Designing a minibinder for a MerR family transcriptional regulator

A surface that mixes hydrophobic side chains, charges and exposed backbone poses a chemical problem: a binder must cover the greasy parts without stranding polar groups away from water. Here that surface is formed by helices and loops of a MerR family transcriptional regulator from Actinomycetes, possibly one domain of it.

Target sequence: MTVLPFDLHHDLITVAQAAELAGVTDDVIRQWKRRGHLEPAGTDDDGRPMFTGIAVLRAEAKTRKGARRYPTPAPTERDHLTNSA

The starting 94-residue minibinder: SLLEEELRRRVEAAARRLPRPKPREEIDRFVRNFLEAIRIGPDSPDYERAVENIDSGFMAEIFRAMGVSNEEIVELAERPPGARVRRFLEILAQ

Modelled complex:
């Protein structure tokens, strides 16, 4: 268990940690990266992308404010989870 | 002492709303570091460092559990360090 402070600007976090921080799913984090809303700040030892917490929160704020012309039903991630069971 | 008790109570209540439980040590460290920043105070040359010891990732999660938008959390993180401490205190006073 790490006791070091988590700093939004300087520490790198994984996709899973980013999802918890922003209040979204891992798939949404991956979607933001793919669409250019979220730039990784580094990689872990396995080459997986890592992000700063501040970049993750900026991505959430931007995509929620950037109207997509839809109401927000957003059931598609649930369909994909049901499929993978 | 009253501030410590209220701070701890509010942080524990907010942390229970999070999807993953927080270790008691993480809550304890946040409370101690927050109180130390309050003790040092914004007029001290040590204030910026004291606020930087507060875990900003944990603080952001607690802010969100208290109903603060991620947009406001980002704005607070981009201001001088005292802004997020003052905002947190304002929420506690509600």
């Amino acid at each position: 268990m790490t006791v070091l402070p988590f700093d939004l600007h300087h520490d790198l976090i994984t996709v899973a940690q980013a999802a918890e921080l922003a209040g979204v799913t891992d798939d949404v984090i991956r979607q933001w990266k793919r669409r250019g809303h979220l730039e990784p700040a580094g990689t872990d030892d396995d080459g997986r992308p890592m992000f700063t917490g501040i970049a993750v929160l900026r991505a959430e704020a931007k995509t929620r404010k950037g109207a997509r012309r839809y109401p927000t039903p957003a059931p598609t991630e649930r369909d994909h989870l049901t499929n993978s069971a | 002492s009253l501030l410590e008790e209220e701070l701890r109570r509010r942080v524990e209540a907010a942390a229970r709303r999070l999807p993953r439980p927080k270790p008691r040590e993480e809550i304890d460290r946040f409370v101690r570091n927050f109180l130390e920043a309050i003790r040092i105070g914004p007029d001290s040359p040590d204030y910026e460092r004291a606020v930087e010891n507060i875990d900003s990732g944990f603080m952001a999660e607690i802010f969100r559990a208290m109903g603060v938008s991620n947009e406001e959390i980002v704005e607070l993180a981009e201001r001088p360090p005292g802004a997020r401490v003052r905002r947190f205190l304002e929420i506690l006073a509600q």

All structures and binding effects here are computed rather than measured, reflecting how a structure prediction model judges the interface. The model cannot place the starting design reliably. Each variant is made from, and compared with, the best design so far, called the baseline. Edits always refer to the binder.

E61L/F63L brings a large predicted gain and becomes the baseline. The binder now has a defined placement, with its L61, in helix 4, against target L21, while its L63 makes no consistent contact. Replacing a carboxylate with a hydrocarbon beside a leucine plausibly helps, although the two edits are not tested separately.

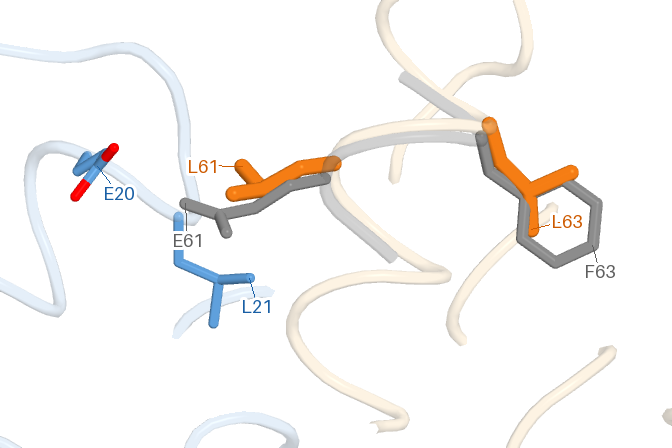
E61L/F63L near target E20 and L21, with old side chains gray, new ones orange and target residues blue. The close-ups each come from a single predicted structure, whose polar contacts are dashed; the text follows the consensus of the predictions, so the two can differ.

R64I/V74M is predicted to be very harmful and is dropped. In the baseline, binder R64 hydrogen-bonds to the backbone of target E20 and L21, and binder V74, in helix 5, nestles against target I54, L57 and R58. The variant cannot be placed reliably. Isoleucine cannot supply those hydrogen bonds, and methionine may be too long for the patch.

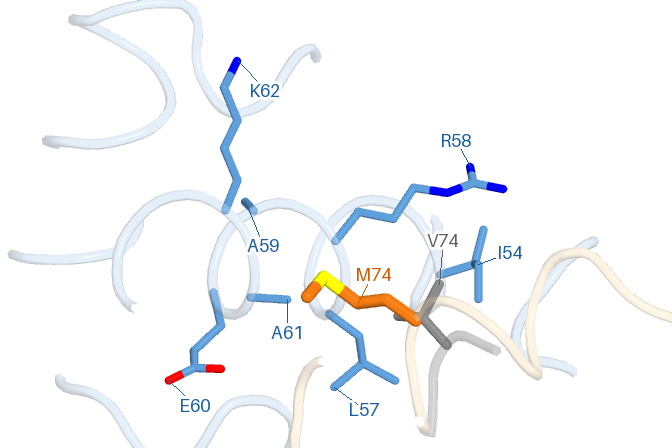
V74M, laid onto the earlier pose, beside target I54, L57, R58 and A61.

With R20Y, the design is predicted to bind more weakly, so arginine stays. Both residues only graze target E20 from a binder loop, leaving the loss unexplained by contacts.

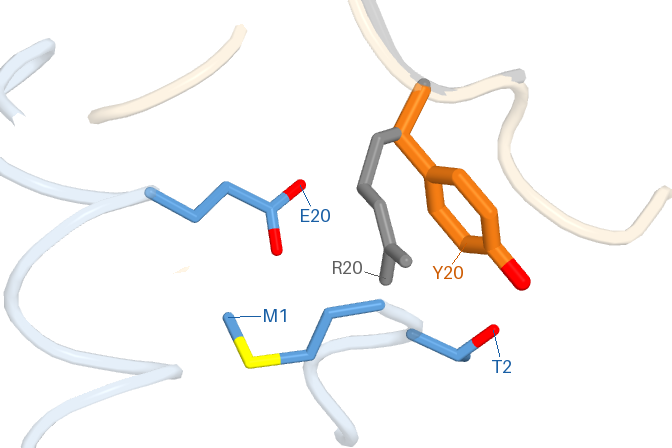
R20Y with target M1, T2 and E20.

L61I/N70D is far inferior by the score and is discarded. Binder L61 had rested on target L21, while binder N70 hydrogen-bonded to target E60 and the backbone of A22; now the placement is uncertain. Aspartate loses the amide donor and brings negative charge toward a glutamate, though the branching of isoleucine could also contribute.

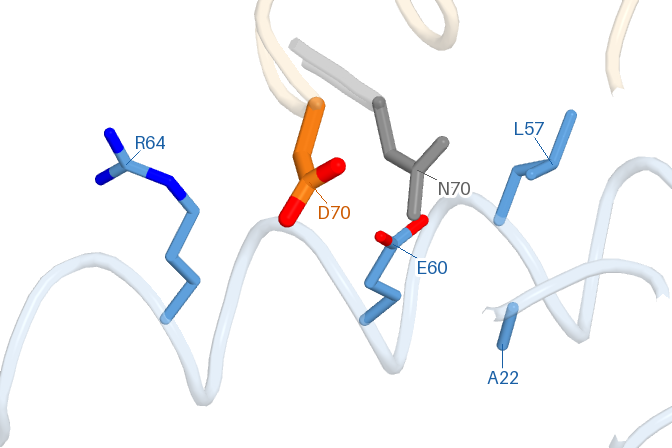
N70D with target A22, L57, E60 and R64.

S56L/V74L gives a predicted loss, and the baseline stands. Binder L56 still touches target L8 but lacks the serine's hydrogen bonds to the backbone of target F6 and L8. Binder L74 keeps the valine's partners, and binder R64 gains contact with target A22. The missing hydroxyl or the extra bulk at 74 could be responsible.

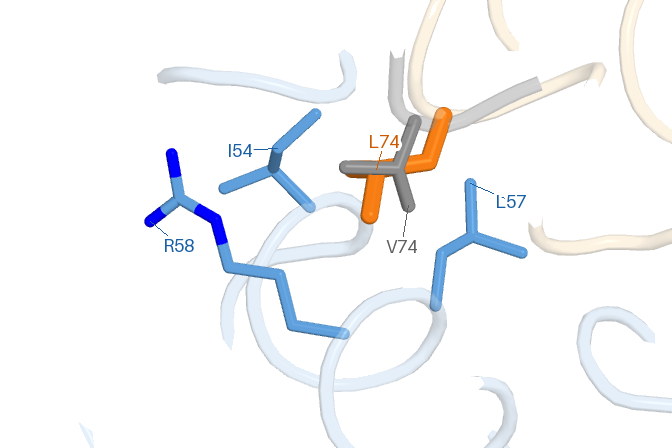
V74L against target I54, L57 and R58.

V74I alone is predicted to be harmful and is not kept. Isoleucine meets the same target residues, I54, L57 and R58. A loss from just one added carbon suggests that valine already fills the available space.

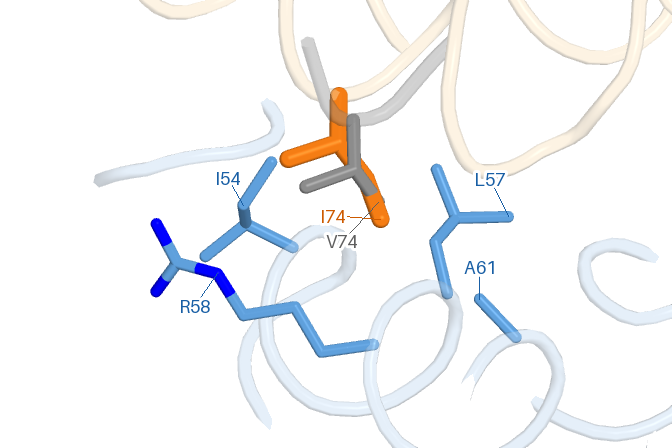
V74I against target I54, L57, R58 and A61.

K22E is predicted to be harmless, but offers no gain and is not adopted. The binder loop loses its lysine salt bridge to target E20, and binder R20 forms one instead, which may compensate.

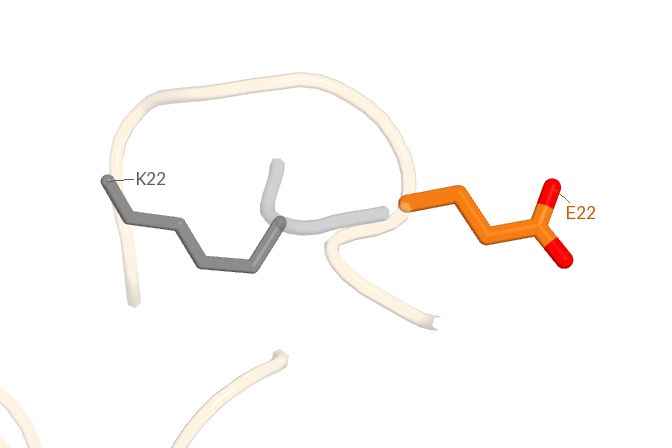
K22E, with the old binder laid onto the new pose and no target residue near enough to draw.

For R20F/A77G, the predicted loss is large, and neither edit survives. Binder R20 had only brushed target E20, whereas the backbone of binder A77 hydrogen-bonded to target H9. The variant has no dependable placement. Glycine may loosen helix 5, but the earlier tyrosine result makes an aromatic residue at 20 suspect too.

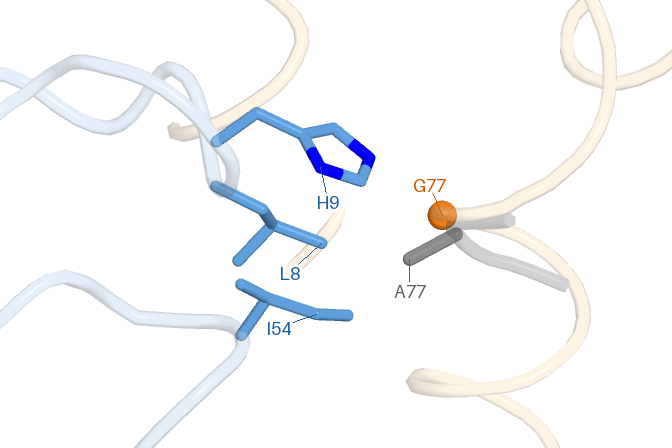
A77G near target L8, H9 and I54.

E52L/G57A is predicted to bind much more weakly and is rejected. Binder L52 removes a like-charge approach to target D7 and only skims target P5. Binder G57 had made a backbone-to-backbone hydrogen bond with target F6, which alanine replaces with simple packing. The added methyl may hold the chains apart, though its effect is not isolated.

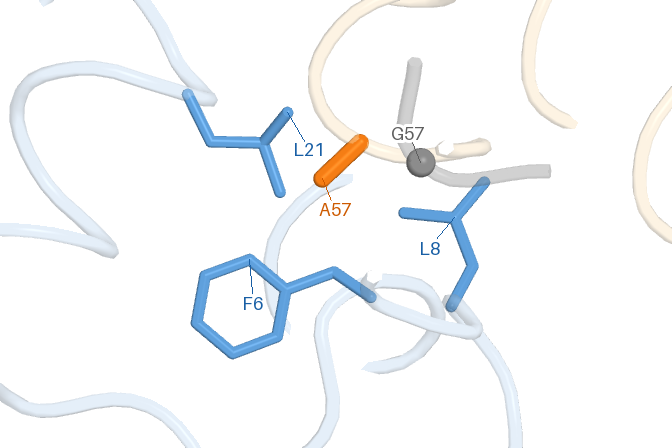
G57A near target F6, L8 and L21.

N70S is predicted to be helpful and joins the baseline. Serine gives up the asparagine's hydrogen bond to the target A22 backbone, but keeps the one to target E60, still touches L57 and adds A61. The smaller side chain may let helix 5 settle closer. Elsewhere, binder R29 gains a hydrogen bond to the target V3 backbone. Binder R64 loses its bond to target E20, meets target A22 and approaches the target's own R64.

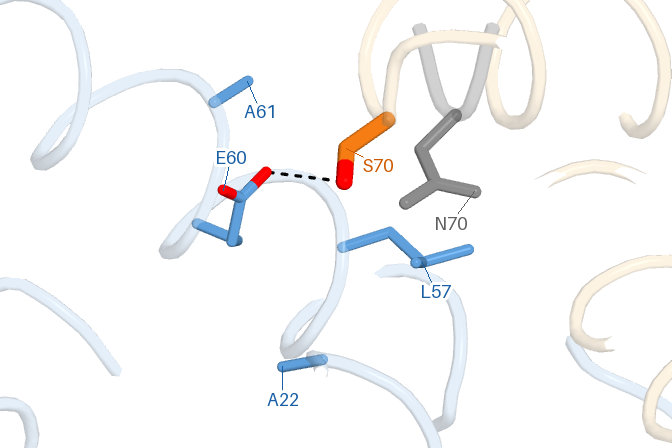
N70S with target A22, L57, E60 and A61.

R64M/S70N produces a large predicted loss and is set aside. Binder R64 had bonded to the target L21 backbone and binder S70 to target E60; now no reliable placement emerges. This sequence differs from the previous, well-placed baseline only by R64M, which points to the arginine, probably its hydrogen-bond donors, as important.

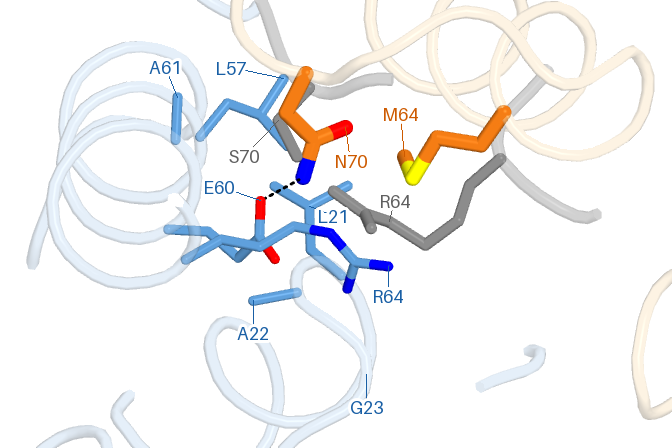
R64M/S70N near target L21, A22, L57 and E60.

R64I/I73T is inferior by the score, so the baseline holds. Binder I64 loses the backbone hydrogen bond and scarcely reaches target L21 and L57, while binder T73 still touches target L57. The binder shifts, losing contacts from its R29 to target V3 and its S56 to target L8. This fits an anchoring role for arginine, although threonine also offers less hydrophobic surface.

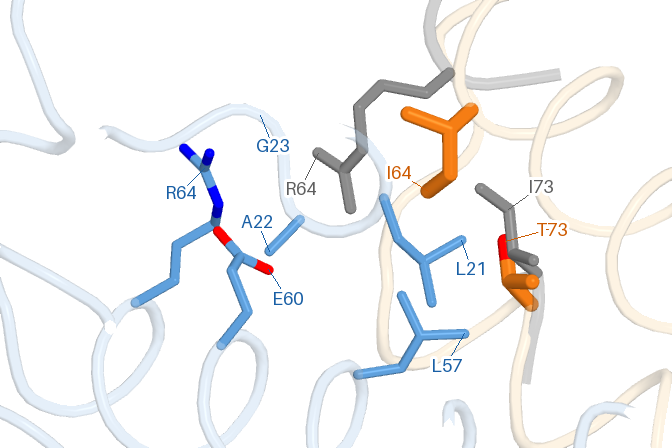
R64I/I73T near target L21, A22 and L57.

R64K/A77L is predicted to be strongly harmful and is abandoned. Binder K64 forms a salt bridge with target E60 in place of the bond to the target L21 backbone. Binder L77 retains its backbone bond to target H9 and reaches target I54. However, the binder moves, shedding contacts with target V3, L8 and E20, so the new interactions may come at the expense of the overall fit.

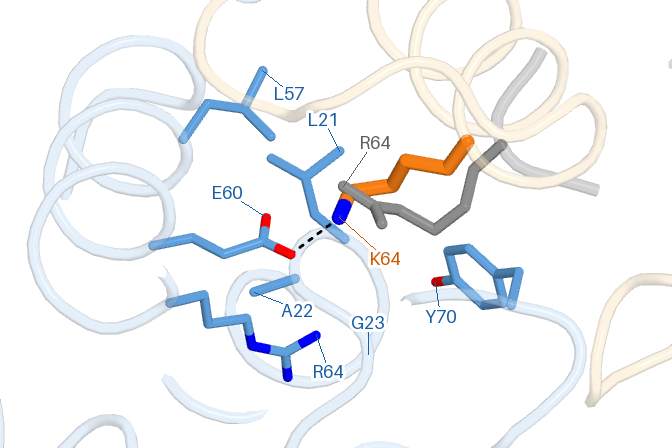
R64K with target L21, A22, E60 and Y70.

S70T/E71L is far inferior by the score and goes no further. Threonine preserves the serine's contacts, but leucine trades the salt bridge between binder E71 and target K65 for a glancing contact with target A61. Binder R29 also loses its bond to target V3, and binder I73 leaves target L57. Either the lost charge or the added methyl could matter.

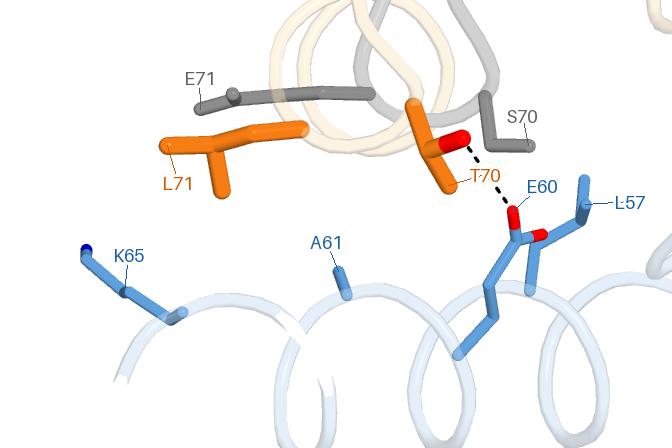
S70T/E71L with target L57, E60, A61 and K65.

P80E/R84M is predicted to bind more tightly and becomes the baseline. Neither original residue contacts the target consistently, nor does the new E80. Binder M84, in helix 6, now lies against target L8, plausibly extending the hydrophobic cover. Binder P19 and R20 also engage target E20, the latter through a backbone hydrogen bond. The gain belongs to the pair of edits.

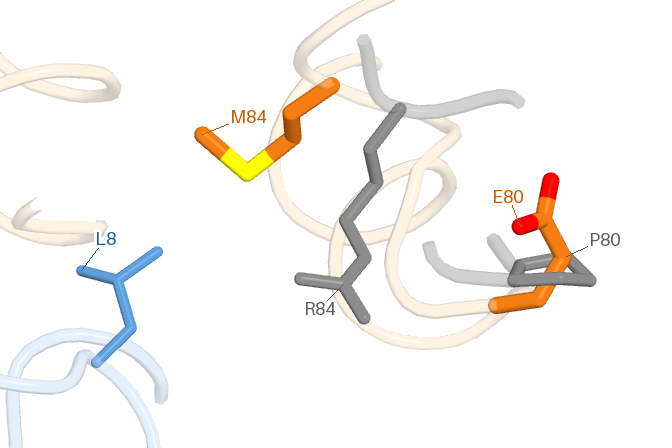
P80E/R84M near target L8, with the old binder laid onto the new pose.

R29I leaves predicted binding essentially unchanged and is not carried forward. Isoleucine loses the arginine's hydrogen bond to the target V3 backbone and its contact with target P5, suggesting that these helix 2 interactions are dispensable.

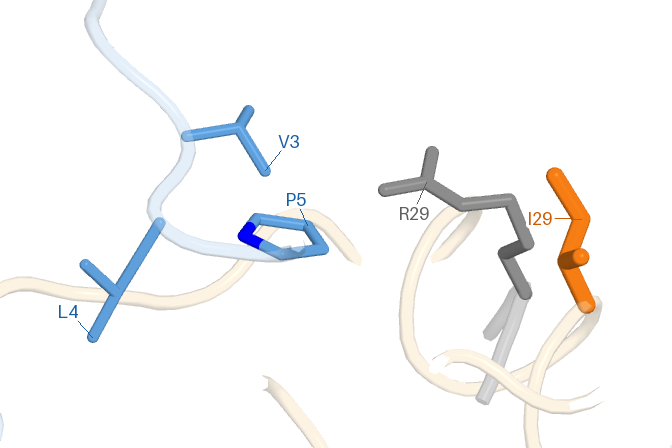
R29I near target V3, L4 and P5.

M84H is a predicted loss, so methionine remains. The more polar, less flexible histidine fails to hold contact with target L8, supporting a hydrophobic role for this position. Binder P23 also leaves target V3, while binder E26 meets target P5.

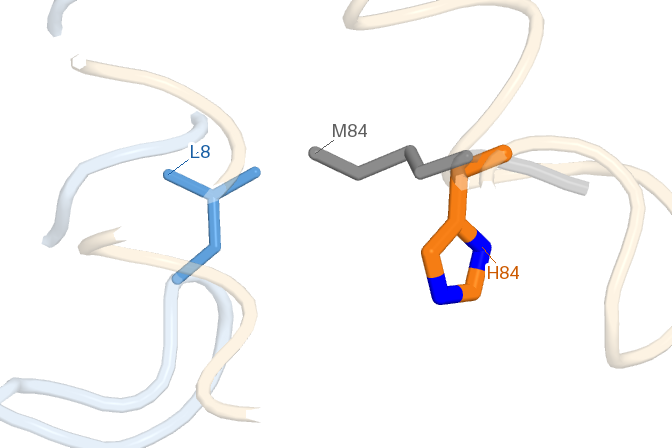
M84H beside target L8.

E26V/N33R is neutral by the score and is not adopted. Neither helix 2 position has a lasting target contact before or after, which probably explains the tolerance, even though binder P23 parts from target V3.

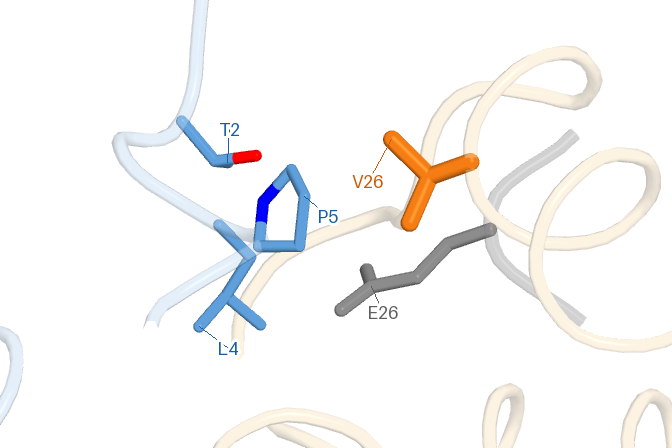
E26V near target T2, L4 and P5.

The best design overall carries E61L/F63L/N70S/P80E/R84M. It is far superior to the start by the score, with a confidently predicted interface.

Its sequence: SLLEEELRRRVEAAARRLPRPKPREEIDRFVRNFLEAIRIGPDSPDYERAVENIDSGFMALILRAMGVSSEEIVELAEREPGAMVRRFLEILAQ

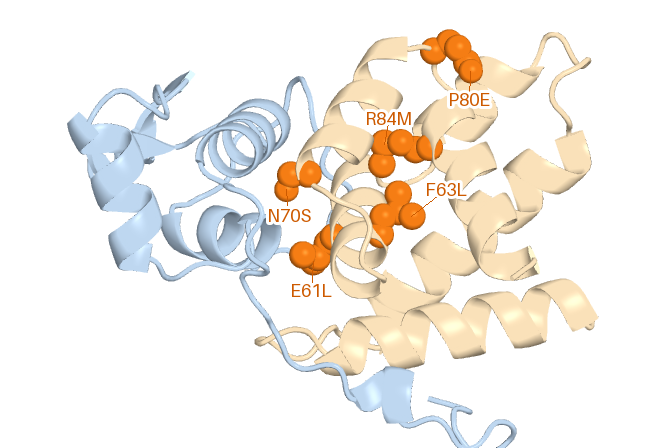
The final complex, with the target pale blue, the binder pale orange and side chains that differ from the start as orange spheres.

For this target, the predictions favor hydrophobic side chains of well-matched size: binder L61 on target L21, binder V74 among target I54, L57 and R58, and binder M84 on target L8. Around them, they favor polar groups that satisfy the target's backbone. Binder R64 reaches target L21 and A22, while binder S56 and G57 pair with target L8 and F6, although the evidence for those two comes from combined edits. At binder position 70, the preference is for a small donor, serine, facing target E60.

The predictions argue against enlarging binder V74, replacing binder R64, or putting an aromatic residue at binder position 20 or histidine at 84. More tentatively, they discourage an acid at binder position 70, removing the charge at 71 and replacing the alanine at 77. Binder positions 22, 26, 29 and 33 tolerate the edits tried, without predicted benefit.